The target was the UPF0435 protein GWCH70_0415 from Bacillales, or possibly one domain of it. The site was a largely helical surface where acidic side chains surrounded a small hydrophobic patch, and the binder was an antibody Fv. All structures and binding effects described here were predicted by computation rather than measured.

Target sequence: MDLSKKSAENVAYMVEKIKEKLKVLNFDAIKPSHFSEEWYDELKDIYEMVMRKNTFSPSEMQAIAEELGNLRKK

Starting design: VH: QVQLVQSGAEVKKPGSSVKVSCKASGGKFSNNTISWVRQAPGQGLEWMGRIRITLAYINYAQKFQGRVTITADKSTSTAYMELSSLRSEDTAVYYCARSDYYERGEGTLYFHDVWGQGTAVTVSS VL: DIQMTQSPSSLSASVGDRVTITCRASQSINNRVSWYQQKPGKAPKLLIYAANNLDSGVPSRFSGSGSGTDFTLTITSLQPEDFATYYCQQDYRLHYTFGQGTKVEIK

In silico complex, binder last:
């Protein structure tokens, strides 16, 4: 997947990979449809940060959710 | 109650690097976001970047991308900013400043409620 | 990046005056502006967050207003300690940006 290219497919890919990595299979507050290409670079920064981590504490999970929340469509 | 205390003034030559420290006391360091802001003589405030400590999540202003490195050491409650390839234009006072999501109860706000005293960095040939 | 444009760049005023400083964002930022006061040789100090909320310990003569792109800091009945430089900042989107500052000088 070439994430250097902004696309709706890549937005969905990054969101789903973040959810997989965090093991939050049923977390309805985070869905691909909540994010637009407008915030692509910011989402990619979060994606890359999440993918570098191996484990996540409850406080880290909350912090990631907050950072993602800042990028959601309003 | 939270205080940010920065390292002392530095005089540097062009082409070298400077590393400024910012030690936090009186709060939960890991819950903080620490920003670095500089001010050249007679000029305004310029945001350089930030680190969200819990995540080691770092964002740099585009102007400084590639020259600035922001880090933190939770064991000493200290954040660091290192600026490389110094030029005379980098002469400025460098501030650290924090945002604290949880203690304010405001959620995702990123305003800077506590500031360090500033570190004067002079770059001269 | 979102540009924050302050006006005026400087102003002269007397103790007791009402002072108004404006800040314009290059795009809508909802209410995501904060205001800071800075005196010579000192670090900035937070005054207002989220457009209109006073930080703890800030005198009630300070107020903020606005939403979207246009924001105002107002000082009613200027005091001697209010002669300083004032900055707005947006926290809507990385990379966070400051206005260029407004210097309030004694007439």
């Amino acid at each position: 997947m070439d994430l250097s290219k902004k696309s709706a497919e890549n937005v969905a890919y990054m969101v789903e990979k973040i959810k997989e990595k965090l093991k939050v299979l049923n977390f309805d507050a985070i869905k691909p449809s909540h994010f637009s290409e407008e915030w692509y670079d910011e989402l990619k920064d979060i994606y890359e940060m999440v993918m570098r981590k191996n484990t996540f504490s409850p406080s880290e999970m909350q912090a990631i959710a907050e950072e993602l929340g800042n990028l959601r469509k309003k | 109650q939270v205080q940010l205390v920065q390292s002392g003034a530095e005089v540097k030559k062009p082409g070298s690097s400077v590393k400024v420290s910012c030690k936090a006391s009186g709060g939960k360091f890991s819950n903080n976001t620490i920003s670095w802001v500089r001010q050249a003589p007679g000029q305004g405030l310029e945001w350089m970047g930030r680190i969200r400590i819990t995540l080691a999540y770092i964002n740099y202003a585009q102007k400084f991308q590639g020259r600035v490195t922001i880090t933190a050491d939770k064991s000493t409650s200290t954040a660091y900013m290192e600026l490389s390839s110094l030029r005379s234009e980098d002469t400025a006072v460098y501030y650290c400043a924090r945002s604290d999501y949880y203690e304010r109860g405001e959620g995702t706000l990123y305003f800077h409620d506590v500031w360090g005293q500033g570190t004067a960095v002079t770059v001269s040939s | 990046d979102i540009q924050m444009t302050q006006s005026p760049s400087s102003l002269s005023a007397s103790v007791g005056d009402r002072v108004t400083i404006t800040c314009r964002a290059s795009q809508s930022i909802n209410n995501r502006v904060s205001w800071y006061q800075q005196k010579p040789g000192k670090a900035p100090k937070l005054l207002i967050y989220a457009a209109n909320n006073l930080d703890s310990g800030v005198p009630s003569r300070f107020s903020g207003s606005g939403s979207g792109t246009d924001f105002t800091l107002t000082i009613t009945s200027l005091q001697p300690e209010d002669f300083a430089t004032y900055y707005c900042q947006q926290d809507y989107r990385l990379h966070y940006t400051f206005g260029q500052g407004t210097k309030v000088e004694i007439k």

Numbering is sequential along each chain, and antibody residues are marked heavy or light. In the starting model, heavy Leu55 and Tyr57 of CDR-H2 covered the patch around target Met49, while heavy Arg50 and Arg52 paired with nearby glutamates. CDR-H3 reached target Asn70, and CDR-L3 lay against target Trp39. Each trial was made from and compared with the template, the best design so far.

## Trial 1: heavy R50Y, light R93Y

Tyrosine replaced heavy Arg50, which formed a salt bridge with target Glu67, and light Arg93, which paired with target Glu42, lay against Trp39 and hydrogen-bonded to the Glu38 backbone. Predicted affinity fell sharply, and the template was kept. The variant could not be placed reliably on the target. Removing positive charges from an acidic site was a plausible cause, though this trial could not apportion the loss.

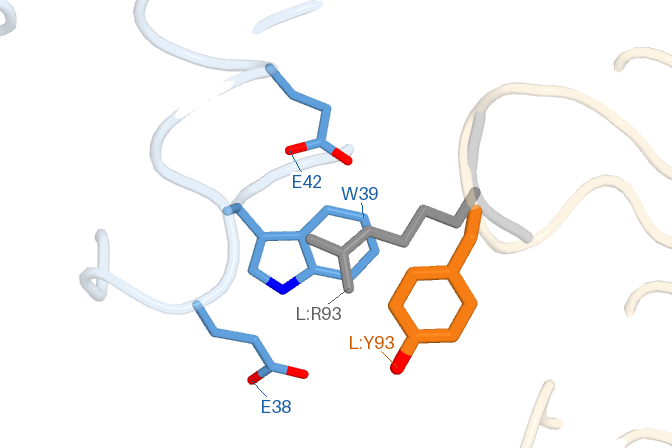
Light R93Y overlaid on the template's pose, with the old side chain in gray, the new one in orange and target Glu38, Trp39 and Glu42 in blue. In every panel, a dashed line is a polar contact in that particular model; the description keeps to bonds found in a majority of the models.

## Trial 2: heavy Y102L, light R93Y

Light Arg93, the partner of target Glu42, again became tyrosine, while heavy Tyr102, which had no persistent contact, became leucine. The variant ranked about level with the template and was not adopted. Light Tyr93 and Tyr92 rested on target Lys74, and light Leu94 met Trp39. This repacking may have offset the lost salt bridge, which made heavy R50Y the likelier source of the first trial's loss.

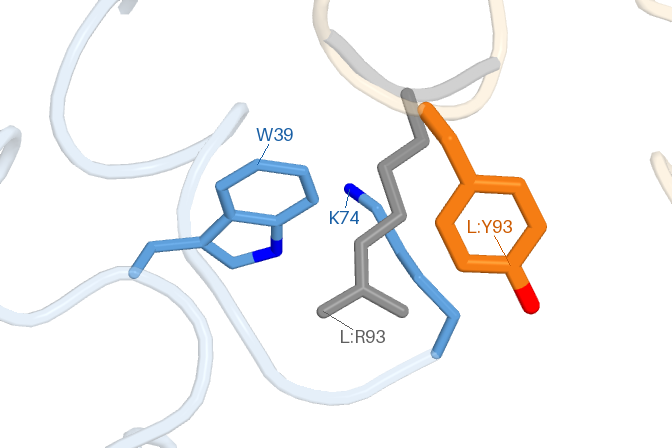
Light R93Y with target Trp39 and Lys74, the template overlaid on the new pose.

## Trial 3: heavy Y57L, heavy Y110F

Leucine replaced heavy Tyr57, which spanned target Asp45, Ile46, Met49 and Glu67, and phenylalanine replaced heavy Tyr110, which hydrogen-bonded to target Asn70. Predicted binding was essentially unchanged, so the template stood. Heavy Leu57 kept the packing except at target Met49, heavy Phe110 touched Asn70 without the hydrogen bond, and heavy Asn59 gained one to target Asp45. Neither tyrosine hydroxyl appeared essential.

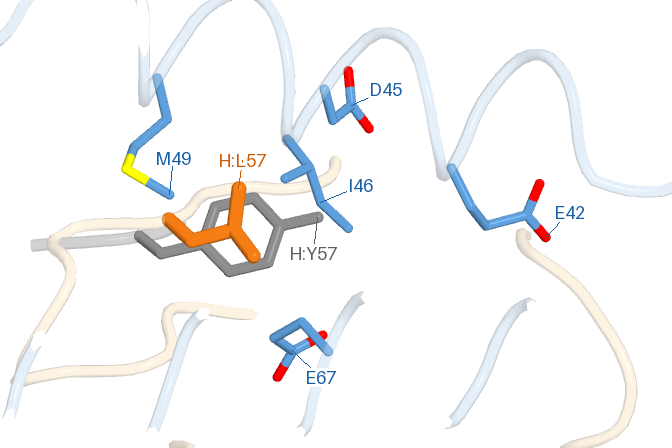
Heavy Y57L with target Asp45, Ile46, Met49 and Glu67.

## Trial 4: heavy Y101P, light Y92W

Heavy Tyr101, which grazed target Glu66, became proline, and light Tyr92, which lay on target Trp39, became tryptophan. Predicted affinity held steady, and neither mutation was kept. Light Trp92 reached both target Trp39 and Lys74. Heavy Pro101 made no lasting contact, heavy Tyr102 met target Glu66, and heavy Tyr110 lost its hydrogen bond to Asn70. Small gains and losses may have cancelled.

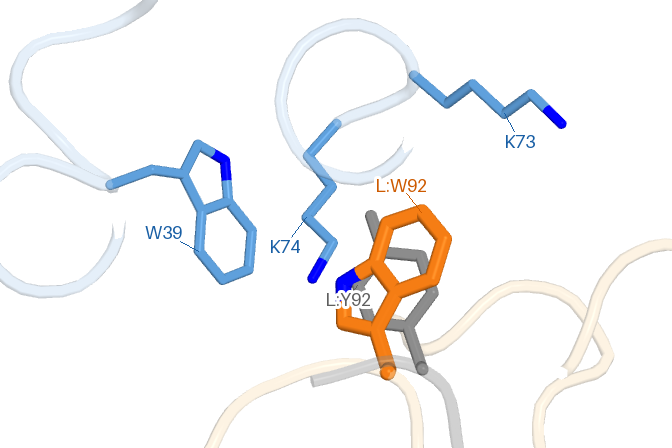
Light Y92W with target Trp39, Lys73 and Lys74.

## Trial 5: light Y92V

Valine replaced light Tyr92, removing the ring that rested on target Trp39. The ranking hardly moved, and the template remained. The pose shifted, bringing light Val92 and Arg93 against target Lys74 and light Leu94 against Glu42, while light Arg93 lost its bonds to target Glu38 and Glu42. This edge of the interface seemed to allow alternative arrangements of similar merit.

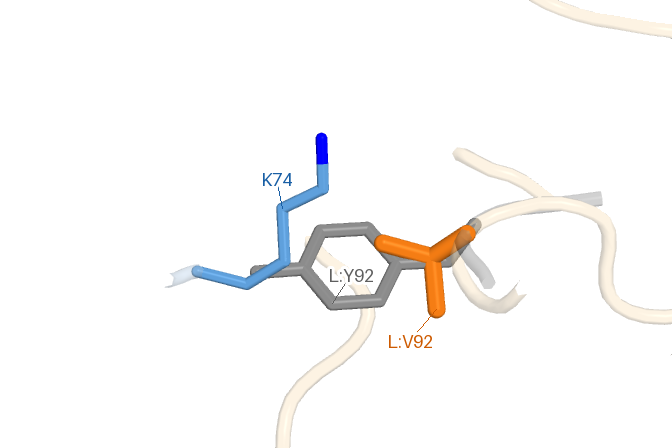
Light Y92V with target Lys74, the template overlaid on the new pose.

## Trial 6: heavy R52N

Heavy Arg52, which lay over target Ala63 and formed salt bridges with Glu66 and Glu67, became asparagine. Predicted binding was about as strong as before, and the mutation was not carried forward. Heavy Asn52 hydrogen-bonded to target Glu67, heavy Thr54 met Ala63, and light Asn30 and Tyr92 gained hydrogen bonds to target Lys74. A neutral polar contact, perhaps helped by these additions, apparently stood in for the charge.

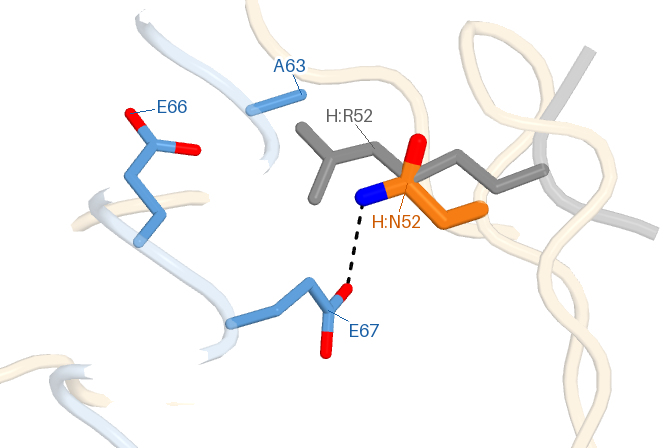
Heavy R52N with target Ala63, Glu66 and Glu67.

## Trial 7: heavy L55E, light L94S

Glutamate replaced heavy Leu55, which sat among target Met49, Glu60, Ala63 and Ile64, and serine replaced light Leu94, which only brushed target Glu42. The variant ranked far lower and was discarded. No dependable pose emerged. A carboxylate on a hydrophobic patch ringed by acids was the likelier cause, although the serine was never tested alone.

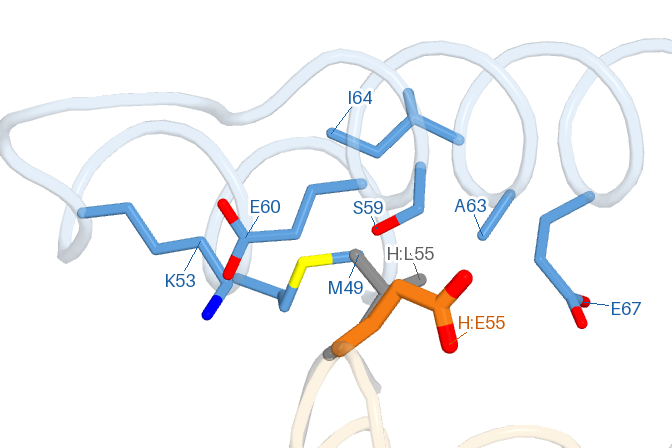
Heavy L55E overlaid on the template's pose, with target Met49, Glu60, Ala63 and Ile64.

## Trial 8: heavy R52K, heavy L55M

Heavy Arg52, paired with target Glu66 and Glu67, became lysine, and heavy Leu55, seated by target Met49 and Ile64, became methionine. Predicted affinity decreased steeply, leaving the template in place. The modelled complex was too uncertain for its contacts to explain this. Charge and hydrophobicity were both conserved, so side-chain shape may have mattered at one or both positions.

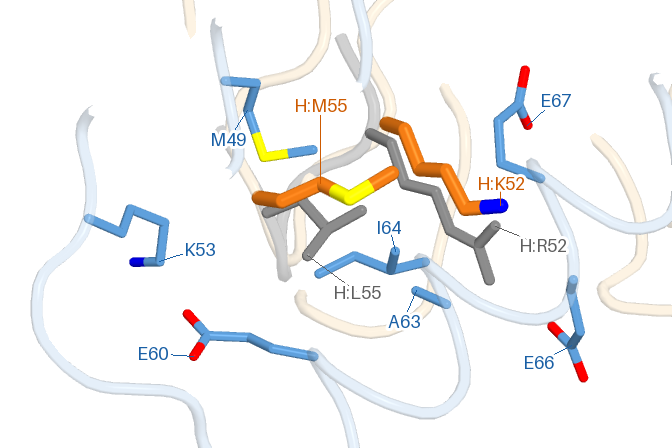
Heavy L55M and R52K with target Met49, Glu60, Ala63, Ile64, Glu66 and Glu67.

## Trial 9: light Y92K, light R93L

Light Tyr92 and Arg93 became lysine and leucine. Both had touched target Trp39, and the arginine had also bonded to Glu38 and Glu42. Predicted binding was weaker, and the pair was dropped. Light Lys92 hydrogen-bonded to the target Lys74 backbone, light Leu93 retained only Trp39, and light His95 hydrogen-bonded to target Glu42. Losing the ring or the salt bridge had been tolerated before, so the contacts offered no clear explanation.

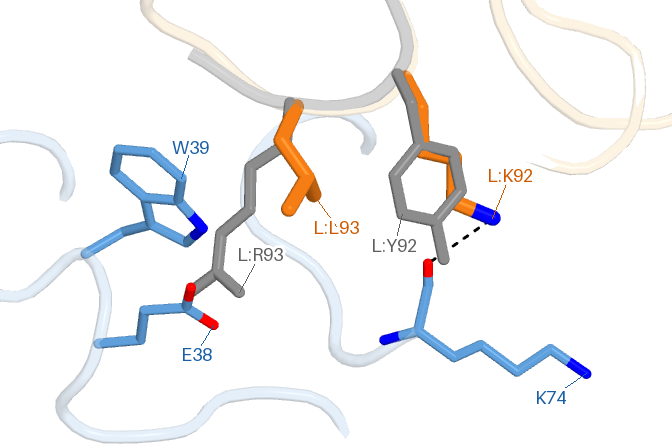
Light R93L and Y92K with target Glu38, Trp39 and Lys74, the template overlaid on the new pose.

## Trial 10: heavy Y102W

Tryptophan replaced heavy Tyr102, which had no consistent partner on the target. There was no appreciable change in predicted affinity, and the template stayed. The larger ring found no partner either, though light Tyr92 picked up target Lys74. As with the earlier leucine, heavy position 102 seemed to contribute little.

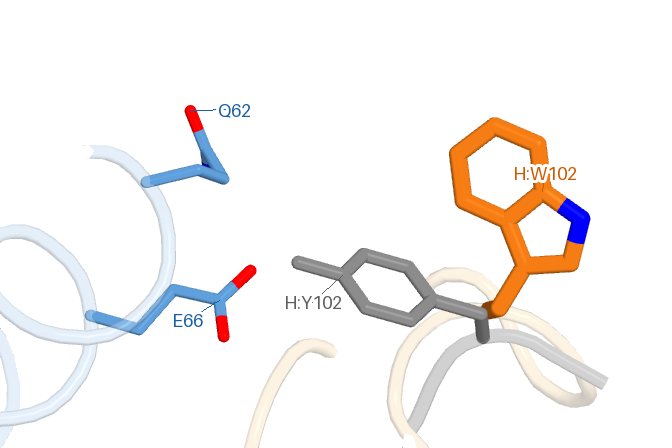
Heavy Y102W with target Gln62 and Glu66.

## Trial 11: heavy E106G, light N31D

Heavy Glu106 in CDR-H3 became glycine, and light Asn31 in CDR-L1 became aspartate. Neither had been in regular contact with the target. Predicted affinity rose, and this variant became the template.

Heavy Gly106 skimmed target Ala65, Glu66 and Gly69, light Asp31 stayed out of contact, and heavy Thr108 and Tyr110 lost hydrogen bonds to target Asn70. New bonds therefore did not account for the gain. Removing a carboxylate may have eased repulsion near target Glu66 and let the loop approach, but neither mutation was tested separately.

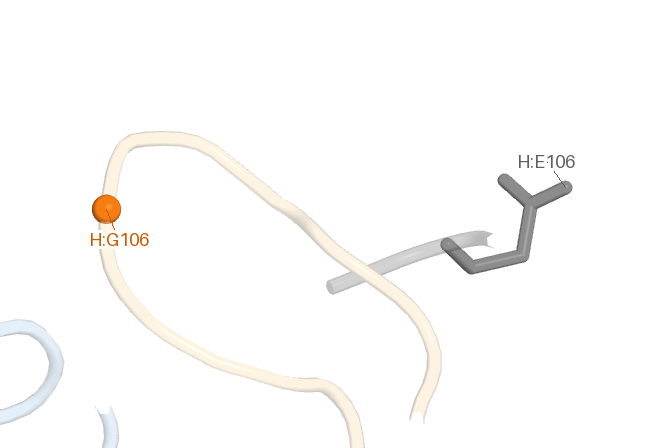
Heavy E106G, the previous template overlaid on the new pose, with no target residue near enough to draw.

## Trial 12: heavy Y101T

Threonine replaced heavy Tyr101, which in the new template lay against target Glu66. Predicted binding was stronger, and the mutation joined heavy E106G and light N31D in the template. Heavy Thr101 only grazed target Glu66, while heavy Thr108 now packed against it. The smaller residue may have let CDR-H3 settle differently. Size alone was probably not enough, since proline here had brought no gain, albeit in another background.

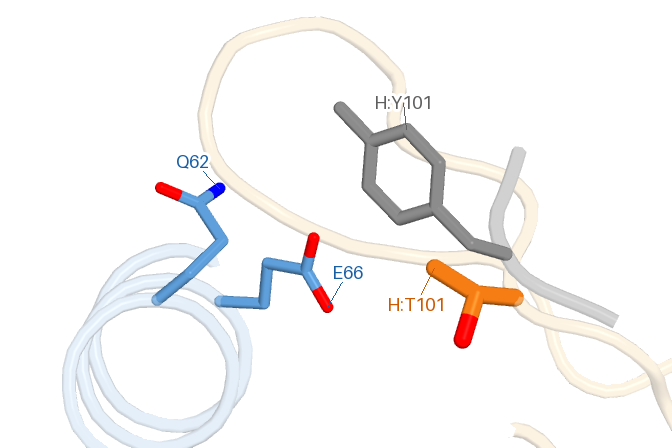
Heavy Y101T with target Gln62 and Glu66.

## Trial 13: heavy Y110E

Heavy Tyr110, by now hydrogen-bonded to target Glu67, became glutamate. The variant ranked lower and was set aside. Heavy Glu110 made no stable contact, and heavy Arg52 lost its hydrogen bond to the target Ala63 backbone, although heavy Thr108 gained one to Asn70. Since phenylalanine had been tolerated earlier, repulsion from target Glu67 seemed a better explanation than the missing hydroxyl.

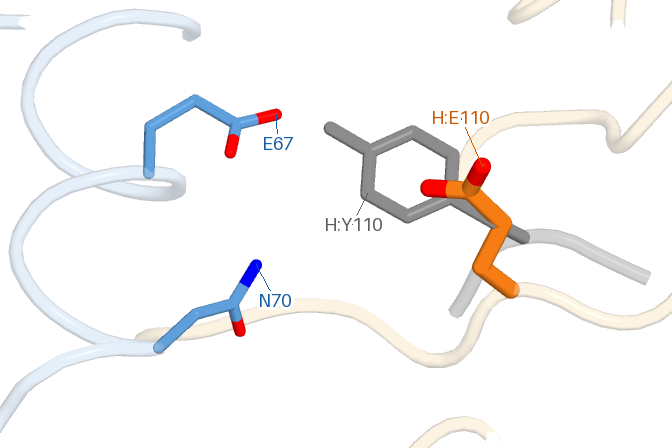
Heavy Y110E with target Glu67 and Asn70.

## Trial 14: heavy Y57K

Lysine replaced heavy Tyr57, whose ring covered target Asp45, Ile46, Met49 and Glu67. Predicted affinity fell a long way, and the template was retained. Heavy Lys57 did form salt bridges with target Asp45 and Glu67, but it lost Met49. Leucine had lost that contact too without evident cost, so the penalty more likely came from stripping water off a charged group beside target Ile46, which the salt bridges did not appear to repay.

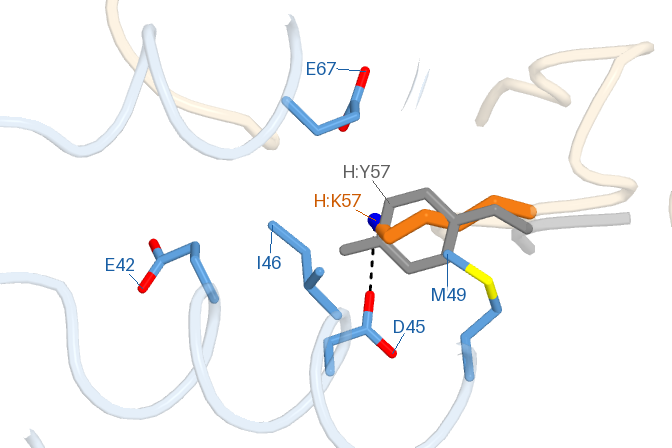
Heavy Y57K with target Asp45, Ile46, Met49 and Glu67.

## Trial 15: heavy R52M

Heavy Arg52, which paired with target Glu66 and Glu67 and hydrogen-bonded to the Ala63 backbone, became methionine. Predicted binding was much weaker, so arginine stayed. Heavy Met52 merely rested against target Glu67, while heavy Tyr57 and Thr108 lost their packing on target Glu67 and Glu66, respectively. Together with the tolerance of asparagine in the earlier template, this suggested a need for a well-placed hydrogen-bond donor.

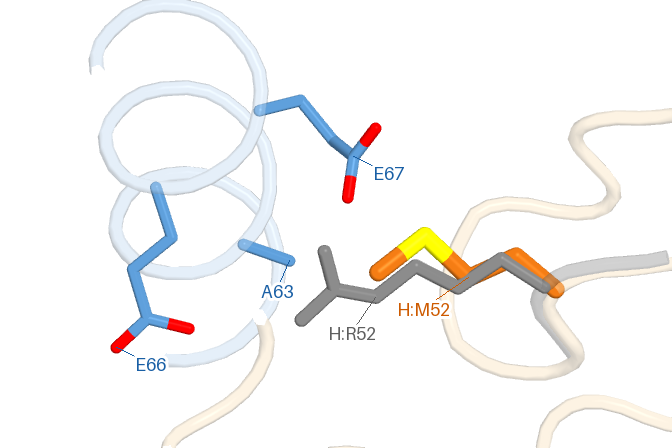
Heavy R52M with target Ala63, Glu66 and Glu67.

## Trial 16: light R32W

Tryptophan replaced light Arg32, which made only glancing contact with target Asn70. A large decrease in predicted affinity followed, and the mutation was rejected. Light Trp32 touched the same residue just as lightly, so the contacts did not explain the loss. The arginine may have supplied longer-range attraction to the acidic surface or supported neighbouring loops.

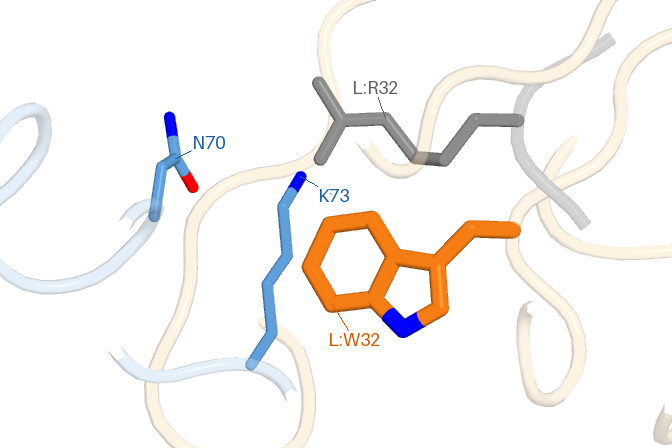
Light R32W with target Asn70 and Lys73.

## The final design and the target's preferences

The best design was that of trial 12, carrying heavy Y101T, heavy E106G and light N31D. It ranked far higher than the start, and its interface was predicted with confidence.

Final design: VH: QVQLVQSGAEVKKPGSSVKVSCKASGGKFSNNTISWVRQAPGQGLEWMGRIRITLAYINYAQKFQGRVTITADKSTSTAYMELSSLRSEDTAVYYCARSDTYERGGGTLYFHDVWGQGTAVTVSS VL: DIQMTQSPSSLSASVGDRVTITCRASQSINDRVSWYQQKPGKAPKLLIYAANNLDSGVPSRFSGSGSGTDFTLTITSLQPEDFATYYCQQDYRLHYTFGQGTKVEIK

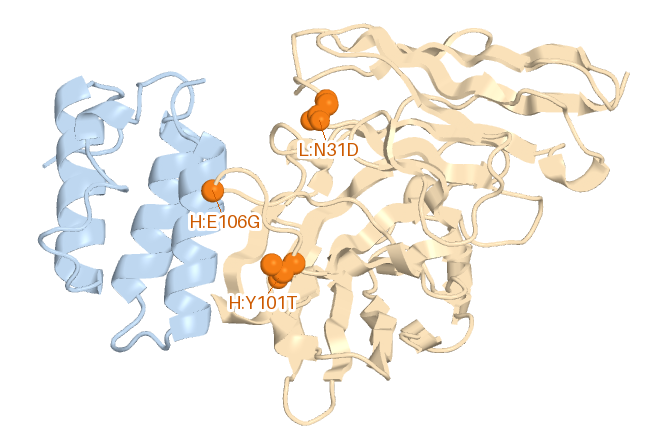
The final complex, with the target in pale blue, the binder in pale orange and the side chains that differ from the start as orange spheres.

The predictions favored a hydrophobic centre in CDR-H2 flanked by polar partners for the target's acids. That meant leucine at heavy 55, against target Met49, Ala63 and Ile64, and tyrosine or leucine at heavy 57, over target Ile46. Around target Glu66 and Glu67, they favored keeping heavy Arg50, a donor such as arginine or asparagine at heavy 52, and an aromatic ring at heavy 110. The evidence for heavy 50 and 55 came only from paired mutations.

Light Tyr92 and Arg93 covered the edge around target Trp39 and accepted several replacements, though not lysine and leucine together, while light Arg32 was worth keeping despite its slight contact. Both gains in predicted affinity involved smaller, uncharged CDR-H3 residues near target Glu66, with only heavy Thr101 tested alone. The predictions argued against charge on the hydrophobic patch, even where it formed salt bridges, against an acid facing the target's glutamates, and against a nonpolar side chain at heavy 52.